Designing a nanobody against a bacterial nucleotidyl transferase domain

The target is a polymerase nucleotidyl transferase domain-containing protein from Pseudomonadota. The site is a largely helical surface that mixes aromatic, small and charged residues.

Target sequence: MTAGEIATYLLGSCRSLEQFEAYMFGSALRGIGEDVDILVVGPGGEALLQLKRELRAAGEFLPLHVLYMLPSEERRTDFVARQKCVPLRRLMAAVES

Starting nanobody (VHH): QVQLQESGGGLVQPGGSLTLSCAASGYTDNPIASGWFRQAPGKENEGVAAIISVGGIKTYADSVKGRFTISRDNAKDTVYLRMNSLKPEDTAIYYCASLIYDEDAEEGETYWGQGTQVTVSS

Co-folded model of the target and the binder:
């Protein structure tokens, strides 16, 4: 699967991602490796619990490694910039052509 | 109500072949993904093969690559698992599963069949 196909699959199966900033990082962006590294930045609570159920279901069919951060944690670590994370919506938009 | 029904299980000798079928009914949308899973006695459920609708991509567990083939007949809403060169370690209950977006729950839901027994024994 390409990164764009993976992003389309996740956004279609995990609609709670609309409430989060979601990114791909790591070797999956380069088409290398078997696991898909996903960063999710957003609030905890019920929204996160629902998202975790959706990600578990999606993970039955695609091996995911999901990292969750509060917005304050991402700001402190600068993880998106340091790991060159790419938003899932950008990856999906690249496939639409 | 989404329902999945497996068939095609049974007793077979090592080296033999079986084809499992999973007929789906009661859904309004095409699955996001469909697949086969198995559970042997005393072991956890493991993924065997899957079809992801985006791109039509097929995936297989390393233990079954080259021996098993997953396919889908969209006209019949049926997913198949063709199993060749069967080994005793393939003995398990085989389940089909489909990931479908459930509008009422506002989330993707995985629906499971009831399972079909495959026994590979001499």
């Amino acid at each position: 699967m390409t990164a764009g196909e993976i992003a389309t699959y996740l956004l279609g199966s995990c609609r709670s991602l609309e409430q989060f900033e979601a990114y791909m990082f790591g070797s999956a962006l380069r088409g290398i490796g078997e696991d898909v590294d996903i960063l999710v930045v957003g609030p905890g609570g019920e929204a996160l619990l629902q998202l975790k159920r959706e990600l578990r279901a999606a993970g039955e069919f695609l091996p995911l490694h999901v990292l969750y951060m509060l917005p304050s944690e991402e700001r402190r670590t600068d993880f998106v910039a340091r790991q060159k994370c790419v938003p899932l919506r950008r990856l999906m938009a690249a496939v639409e052509s | 109500q989404v329902q999945l029904q497996e068939s095609g299980g049974g007793l077979v000798q090592p080296g033999g072949s079986l084809t499992l079928s999973c007929a789906a009914s009661g859904y309004t949308d095409n699955p996001i993904a469909s697949g086969w899973f198995r559970q042997a006695p005393g072991k956890e459920n493991e993924g065997v093969a899957a079809i992801i609708s985006v791109g039509g991509i097929k995936t297989y567990a390393d233990s079954v690559k080259g021996r098993f083939t997953i396919s889908r007949d969209n006209a019949k809403d049926t997913v198949y698992l063709r199993m060749n060169s069967l080994k005793p370690e393939d003995t398990a209950i085989y389940y089909c599963a489909s990931l479908i977006y459930d509008e009422d729950a506002e989330e993707g839901e995985t629906y499971w069949g009831q399972g079909t027994q495959v026994t590979v024994s001499s």

Every structure and effect on binding here is a computational prediction, not a measurement. Numbering runs sequentially along each chain, without an antibody scheme. Each variant changes binder residues in the current lead, the best design so far.

Variant 1. Does changing Ile32 to Tyr in CDR1 impair binding? Result: No, predicted binding improves greatly, and this becomes the current lead. Isoleucine rests against target Tyr9 and Ser13. Tyrosine keeps those contacts, reaches target Gly12, and hydrogen bonds to the Gly12 backbone and to Arg15. A ring tipped with a hydroxyl seems to suit this partly polar patch.

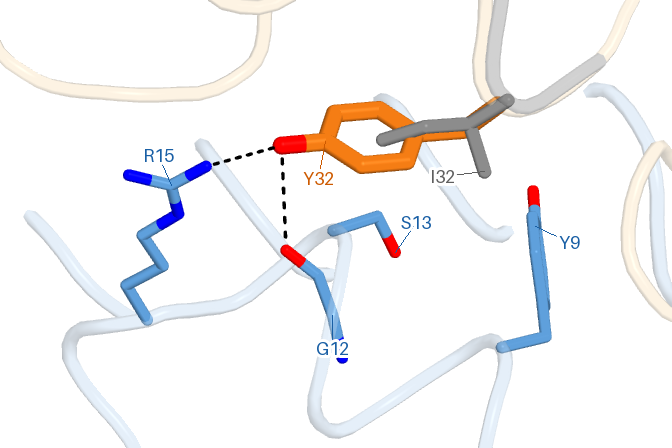
Ile32 to Tyr, with the old side chain gray, the new one orange, and target Tyr9, Gly12, Ser13 and Arg15 blue. These views use one predicted model apiece and draw its polar contacts as dashes; a bond that most other predictions lack is treated as absent in the text.

Variant 2. Imagine the current lead with Ser98 to Ala and Leu99 to Ile, both in CDR3. How would its affinity compare? Result: Much lower predicted affinity, with no reliable binding pose. Ser98 only grazes target Phe61, whereas Leu99 nestles among Tyr9, Ser13, Ala57, Ala58 and Phe61. Isoleucine branches nearer the backbone and may fit poorly there, though neither change is tested alone.

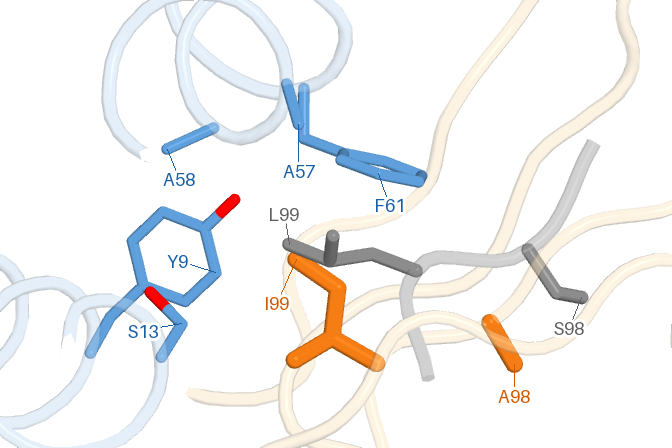
Leu99 to Ile and Ser98 to Ala, with target Tyr9, Ala57 and Phe61.

Variant 3. Categorise Gly35 to Asn in CDR1, with Tyr101 to Phe and Gly108 to Ser in CDR3: affinity-enhancing, affinity-reducing or affinity-neutral? Result: Strongly affinity-reducing in the model, which cannot place the binder confidently. Gly35 skims target Phe61, Gly108 skims Ser13, Glu54 and Ala57, and Tyr101 lies against Arg15. Crowding at either glycine site, or losing the tyrosine hydroxyl, could be responsible.

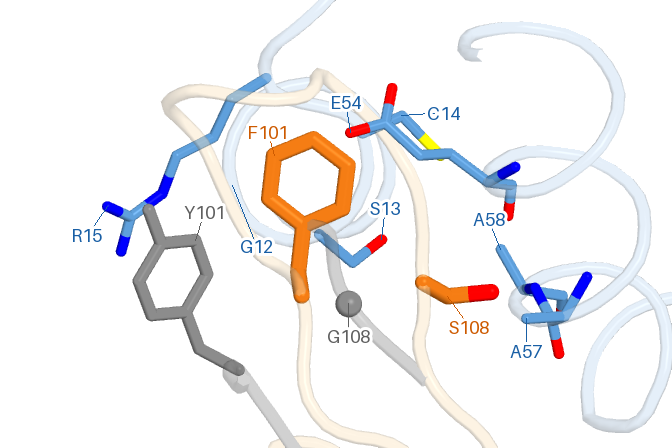
Gly108 to Ser and Tyr101 to Phe, overlaid on the earlier pose near target Ser13, Arg15 and Glu54.

Variant 4. Do Tyr32 to His, Ala33 to Ile and Gly108 to Asn impair binding? Result: Yes, predicted binding is severely impaired, and the pose is uncertain. Histidine probably cannot reproduce tyrosine's hydrogen bonds. Ala33, in CDR1, already meets target Tyr9 and Phe61, so added bulk there or at binder position 108 may push the surfaces apart.

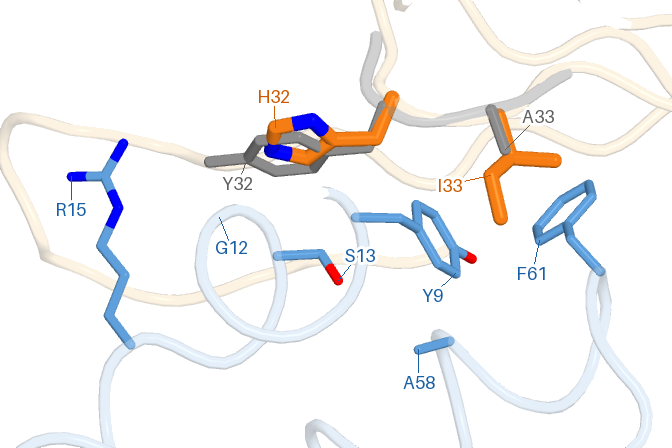
Tyr32 to His and Ala33 to Ile, overlaid on the earlier pose near target Tyr9, Arg15 and Phe61.

Variant 5. Suppose CDR3 carries Tyr101 to Asp and Ala105 to Ser. How would affinity compare? Result: Predicted affinity is far lower. Asp101 forms a salt bridge with target Arg15, but the ring's packing disappears, as does binder Tyr32's hydrogen bond to that arginine. Position 105 loses a faint contact with target Gln50. The charge pair apparently fails to repay these losses.

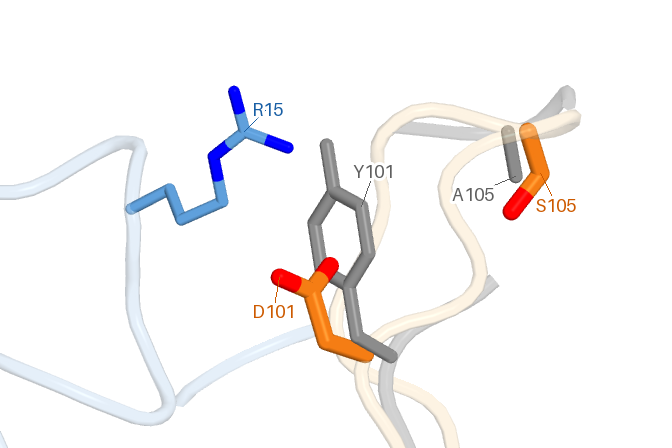
Tyr101 to Asp and Ala105 to Ser, with target Arg15.

Variant 6. Is the combination of Gly35 to Lys, Ser98 to Ala and Glu106 to Asp enhancing, reducing or neutral? Result: Sharply affinity-reducing by prediction, without a dependable pose. Lysine would put a long, charged side chain near target Phe61, a plausible mismatch. Glu106, in CDR3, bonds to target Gln50 through its backbone, which aspartate could in principle preserve.

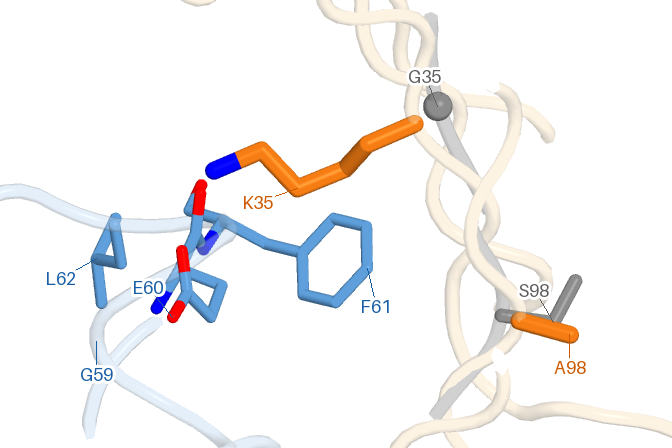
Gly35 to Lys and Ser98 to Ala, overlaid on the earlier pose near target Glu60 and Phe61.

Variant 7. Do Tyr101 to Arg and Glu107 to Asn in CDR3 impair binding? Result: Yes, modelled binding is weaker. Arg101 brings positive charge beside target Arg15, which loses its hydrogen bond to binder Tyr32. Asn107 replaces a like-charge encounter with target Glu54 with a hydrogen bond, but surrenders the salt bridge to Arg53. The electrostatic balance seems unfavorable.

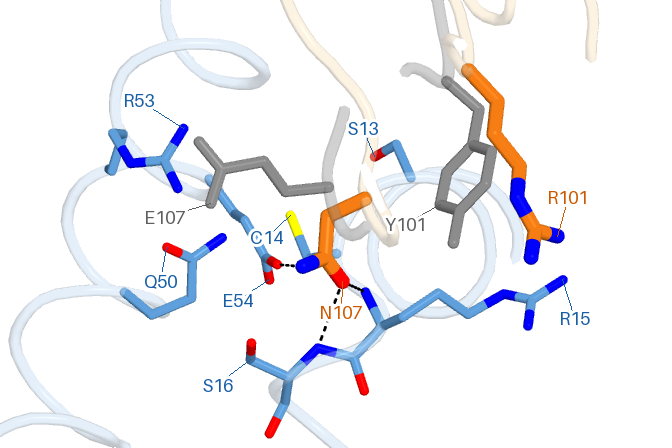
Glu107 to Asn and Tyr101 to Arg, with target Arg15, Arg53 and Glu54.

Variant 8. Imagine a binder differing from the current lead only by Ser98 to Val. How would its affinity compare? Result: Predicted affinity is roughly unchanged, and the change is not kept. Both side chains merely brush target Phe61, suggesting that this position contributes little directly. Binder Ile52 loses contact with that ring at no evident cost.

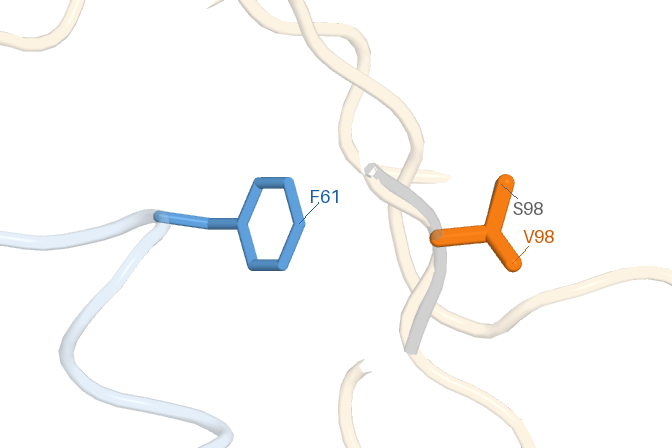
Ser98 to Val, with target Phe61.

Variant 9. How would you categorise Ser34 to Leu in CDR1 with Ala97 to Tyr in CDR3? Result: Strongly affinity-reducing as computed, with no trustworthy pose. Ala97 sits against target Phe61, and Ser34 makes marginal contact with it. Larger residues may crowd the ring or disturb the binder surface that receives it.

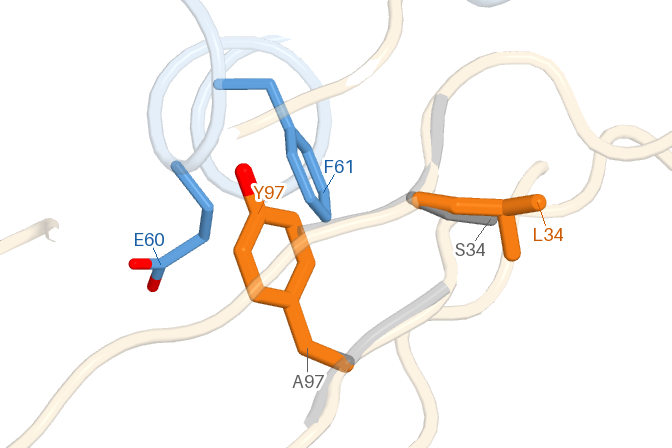
Ala97 to Tyr and Ser34 to Leu, overlaid on the earlier pose near target Glu60 and Phe61.

Variant 10. Do Ile57 to Val in CDR2 and Thr110 to Val in CDR3 impair binding? Result: No, predicted binding improves, and both join the current lead. Binder position 57 still contacts target Met1. Val110 gives up threonine's hydrogen bond to the target Ala57 backbone, but extends its packing from Phe61 to Ala57 and Glu60. Exchanging a hydroxyl for a methyl plausibly suits this patch, though either change could supply the gain.

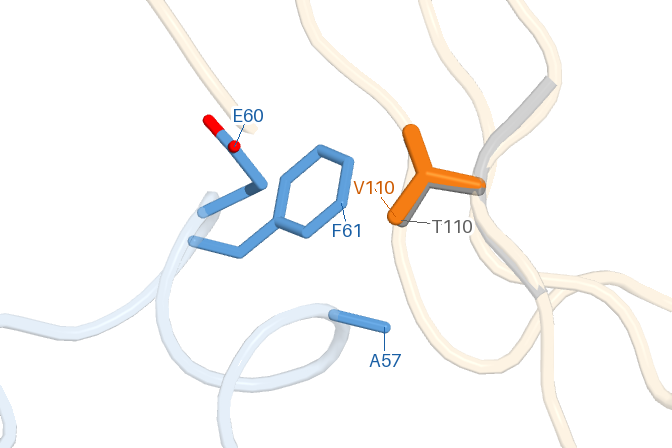
Thr110 to Val, with target Ala57, Glu60 and Phe61.

Variant 11. Picture the current lead with only Gly108 to Pro. How would its affinity compare? Result: Far lower, by prediction. Proline presses against target Ser13, which glycine scarcely reaches, while binder Glu107 loses its packing against target Glu54. Proline's rigid ring may deny CDR3 a shape that glycine allows.

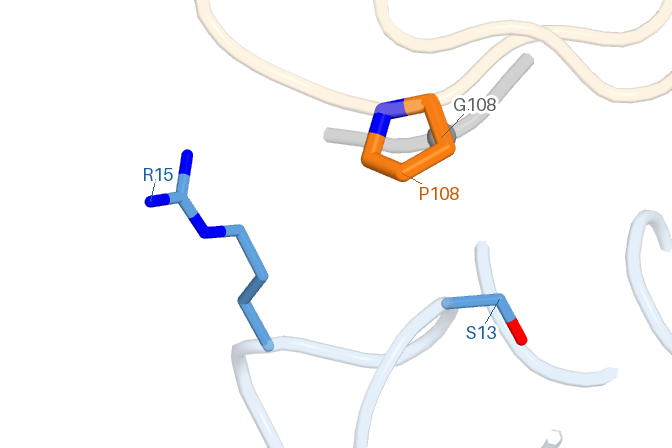
Gly108 to Pro, with target Ser13 and Arg15.

Variant 12. Is Ala97 to Met enhancing, reducing or neutral? Result: Affinity-reducing in the model. Alanine lightly touches target Phe61 in the current lead, whereas methionine meets target Glu73 in a different pose. The shift suggests that the original arrangement lacks room for a long side chain, consistent with variant 9.

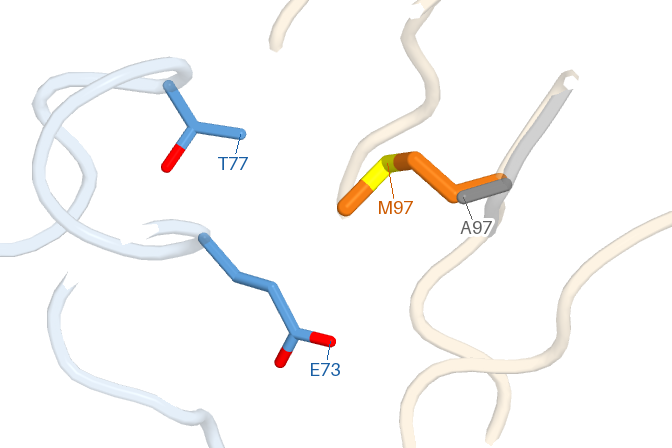
Ala97 to Met, with the old binder overlaid on the new pose near target Glu73 and Thr77.

Variant 13. Do Leu99 to Trp, Glu106 to His and Gly108 to Ile impair binding? Result: Yes, predicted binding falls steeply, and no convincing pose emerges. Tryptophan may overfill leucine's space among target Tyr9, Ala57, Ala58 and Phe61. Binder Gly108 and Glu106 are also lost, so the cause remains unresolved.

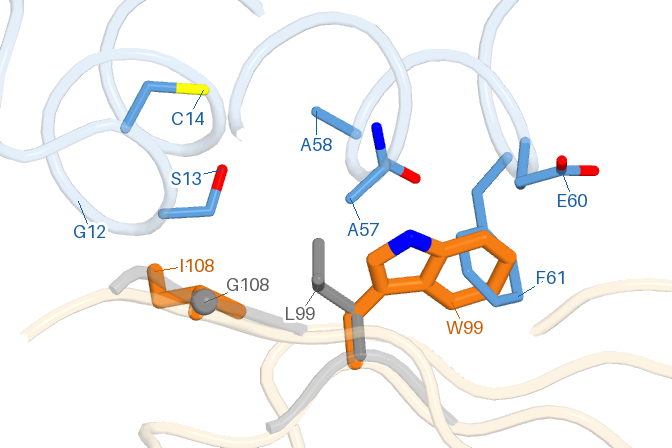
Leu99 to Trp and Gly108 to Ile, overlaid on the earlier pose near target Ser13, Ala57 and Phe61.

Variant 14. Imagine combining Tyr32 to Arg, Tyr101 to Asp and Val110 to Asp. How would affinity compare? Result: Much lower computed affinity, with the binder's placement uncertain. Each change puts charge where an uncharged residue provides packing. Arg32 could repel target Arg15, while Asp110 would face acidic Glu60 and nonpolar Phe61 on the target.

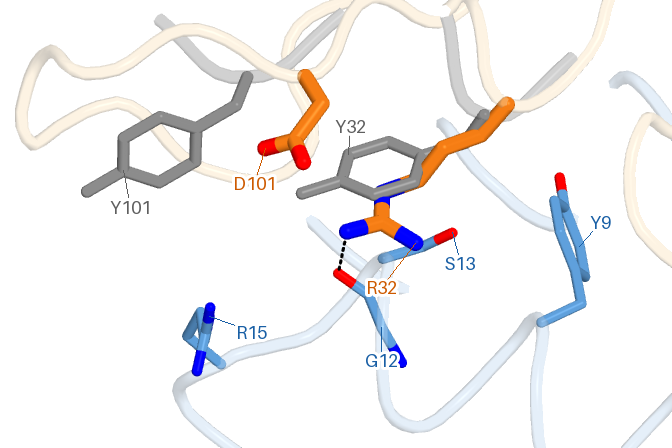
Tyr32 to Arg and Tyr101 to Asp, with target Tyr9, Ser13 and Arg15.

Variant 15. Which category fits Tyr101 to Trp with Gly108 to Pro? Result: Strongly affinity-reducing, as predicted. Tryptophan spreads beyond target Arg15 to Ser13, Cys14 and Glu54. Proline also meets Glu54, while binder Glu107 loses contact with it. Since proline alone is damaging, this says little about tryptophan, except that its wider contacts do not rescue the design.

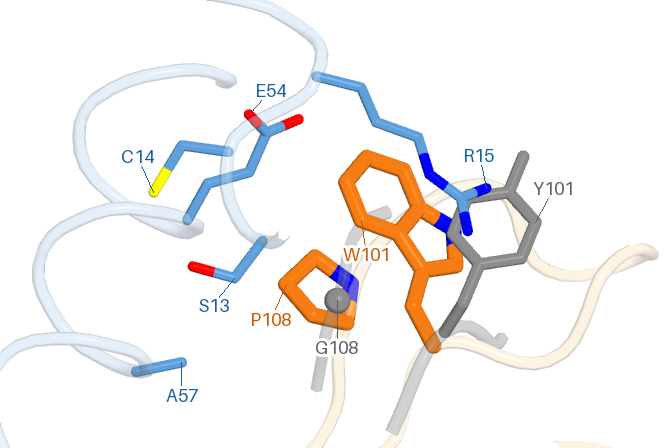
Tyr101 to Trp and Gly108 to Pro, with target Ser13, Cys14, Arg15 and Glu54.

Variant 16. Do Ile52 to Leu in CDR2, Leu99 to Val and Gly108 to Val impair binding? Result: Yes, modelled binding suffers greatly, leaving no reliable pose. Leu52 could alter the fit against target Met1 and Tyr9, Val99 may underfill leucine's space, and Val108 may strain the loop. Their separate effects are unknown.

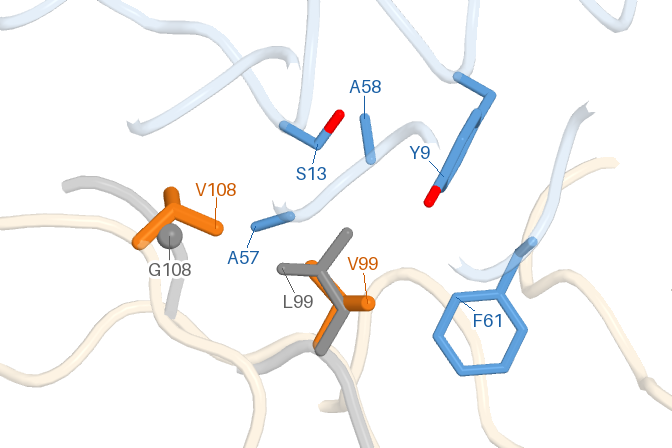
Leu99 to Val and Gly108 to Val, with target Tyr9, Ala57 and Phe61.

Variant 17. Suppose the only changes are Gly35 to Ser and Ala105 to Met. How would affinity compare? Result: Predicted affinity is far lower, and the pose is doubtful. The original residues only graze target Phe61 and Gln50, respectively, so contacts explain little. Alongside variants 3 and 6, this hints that binder position 35 has little room for a side chain.

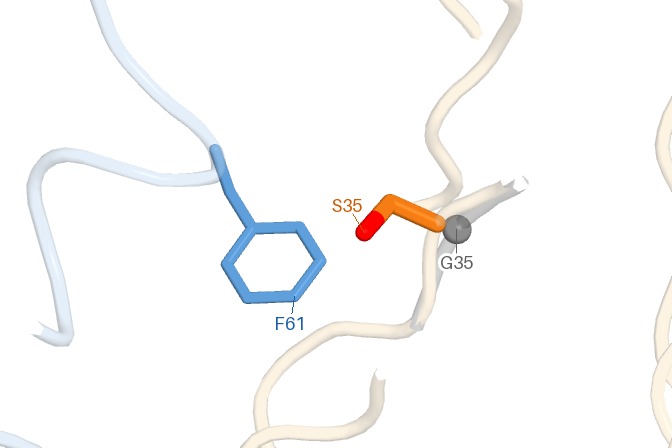
Gly35 to Ser, overlaid on the earlier pose near target Phe61.

Variant 18. Categorise Ser34 to Val, with Val54 to Ile and Gly55 to Val in CDR2: enhancing, reducing or neutral? Result: Affinity-enhancing by prediction, and all three enter the current lead. Ile54 keeps target Thr8 and Tyr9 and trades Glu5 for Gly12 and Ser13, while Val55 covers Glu5 and Thr8. Val34, like serine, hardly reaches target Phe61. Binder Ala50, Thr59 and Glu107 gain packing against target Phe61, Met1 and Arg53, respectively. Binder Tyr32 and Ala33 lose target Tyr9, and Tyr32 loses its hydrogen bond to Gly12. Broader nonpolar coverage of the helix may outweigh those losses, but no change is isolated.

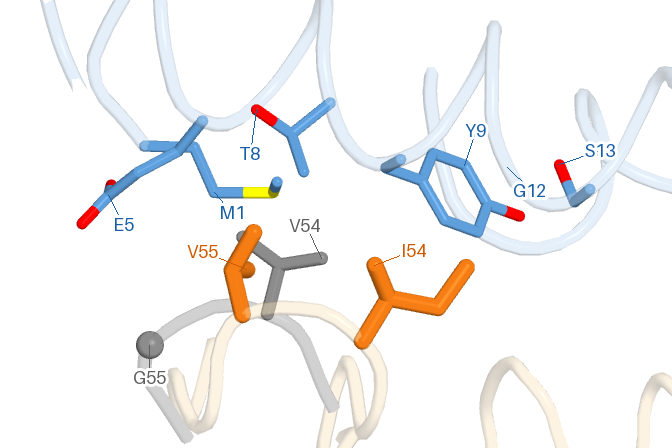
Val54 to Ile and Gly55 to Val, with target Glu5, Thr8, Tyr9, Gly12 and Ser13.

Variant 19. Do Gly56 to Asn in CDR2 and Glu106 to Gly impair binding? Result: No; predicted binding is about the same, and the current lead stays. Position 56 makes no lasting target contact either way. Gly106 retains the backbone hydrogen bond to target Gln50, suggesting that the glutamate side chain is dispensable.

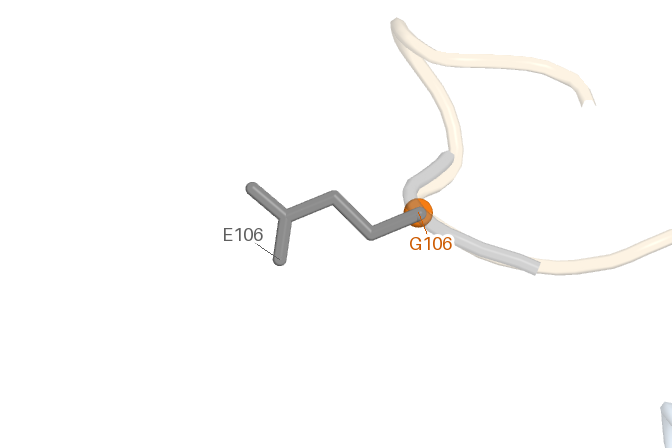
Glu106 to Gly, with no target residue near enough to draw.

The best design is variant 18, which has a confidently modelled interface and is predicted to bind far better than the start. It carries Ile32 to Tyr, Ser34 to Val, Val54 to Ile, Gly55 to Val, Ile57 to Val and Thr110 to Val.

Final sequence: QVQLQESGGGLVQPGGSLTLSCAASGYTDNPYAVGWFRQAPGKENEGVAAIISIVGVKTYADSVKGRFTISRDNAKDTVYLRMNSLKPEDTAIYYCASLIYDEDAEEGEVYWGQGTQVTVSS

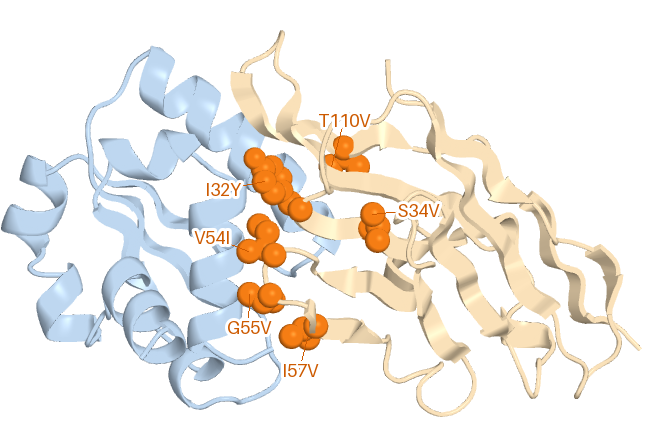
The final complex, with the target pale blue, the binder pale orange, and side chains that differ from the start as orange spheres.

The predictions favor a closely fitted nonpolar surface around target Tyr9 and Phe61. Binder Leu99 spans both, Ala33, Phe37 and Ala50 meet Phe61, and Val110 covers nearby target Ala57 and Glu60. Along the target's first helix, they favor branched aliphatic residues at binder positions 52, 54 and 55. Tyrosine at binder position 32 gives the clearest single gain, although its initial hydrogen bonds do not persist. At the polar edge, the favored design keeps binder Tyr101 against target Arg15, acidic Glu107 paired with target Arg53, and a backbone hydrogen bond from position 106 to target Gln50.

The predictions disfavor proline at binder position 108 and bulk at 97. Every variant replacing Gly35, Leu99, Tyr101 or Gly108 fares worse, so keeping them is prudent, though most of that evidence comes from combined changes. The same caution applies to exchanging packing residues for charged ones, even when a salt bridge results.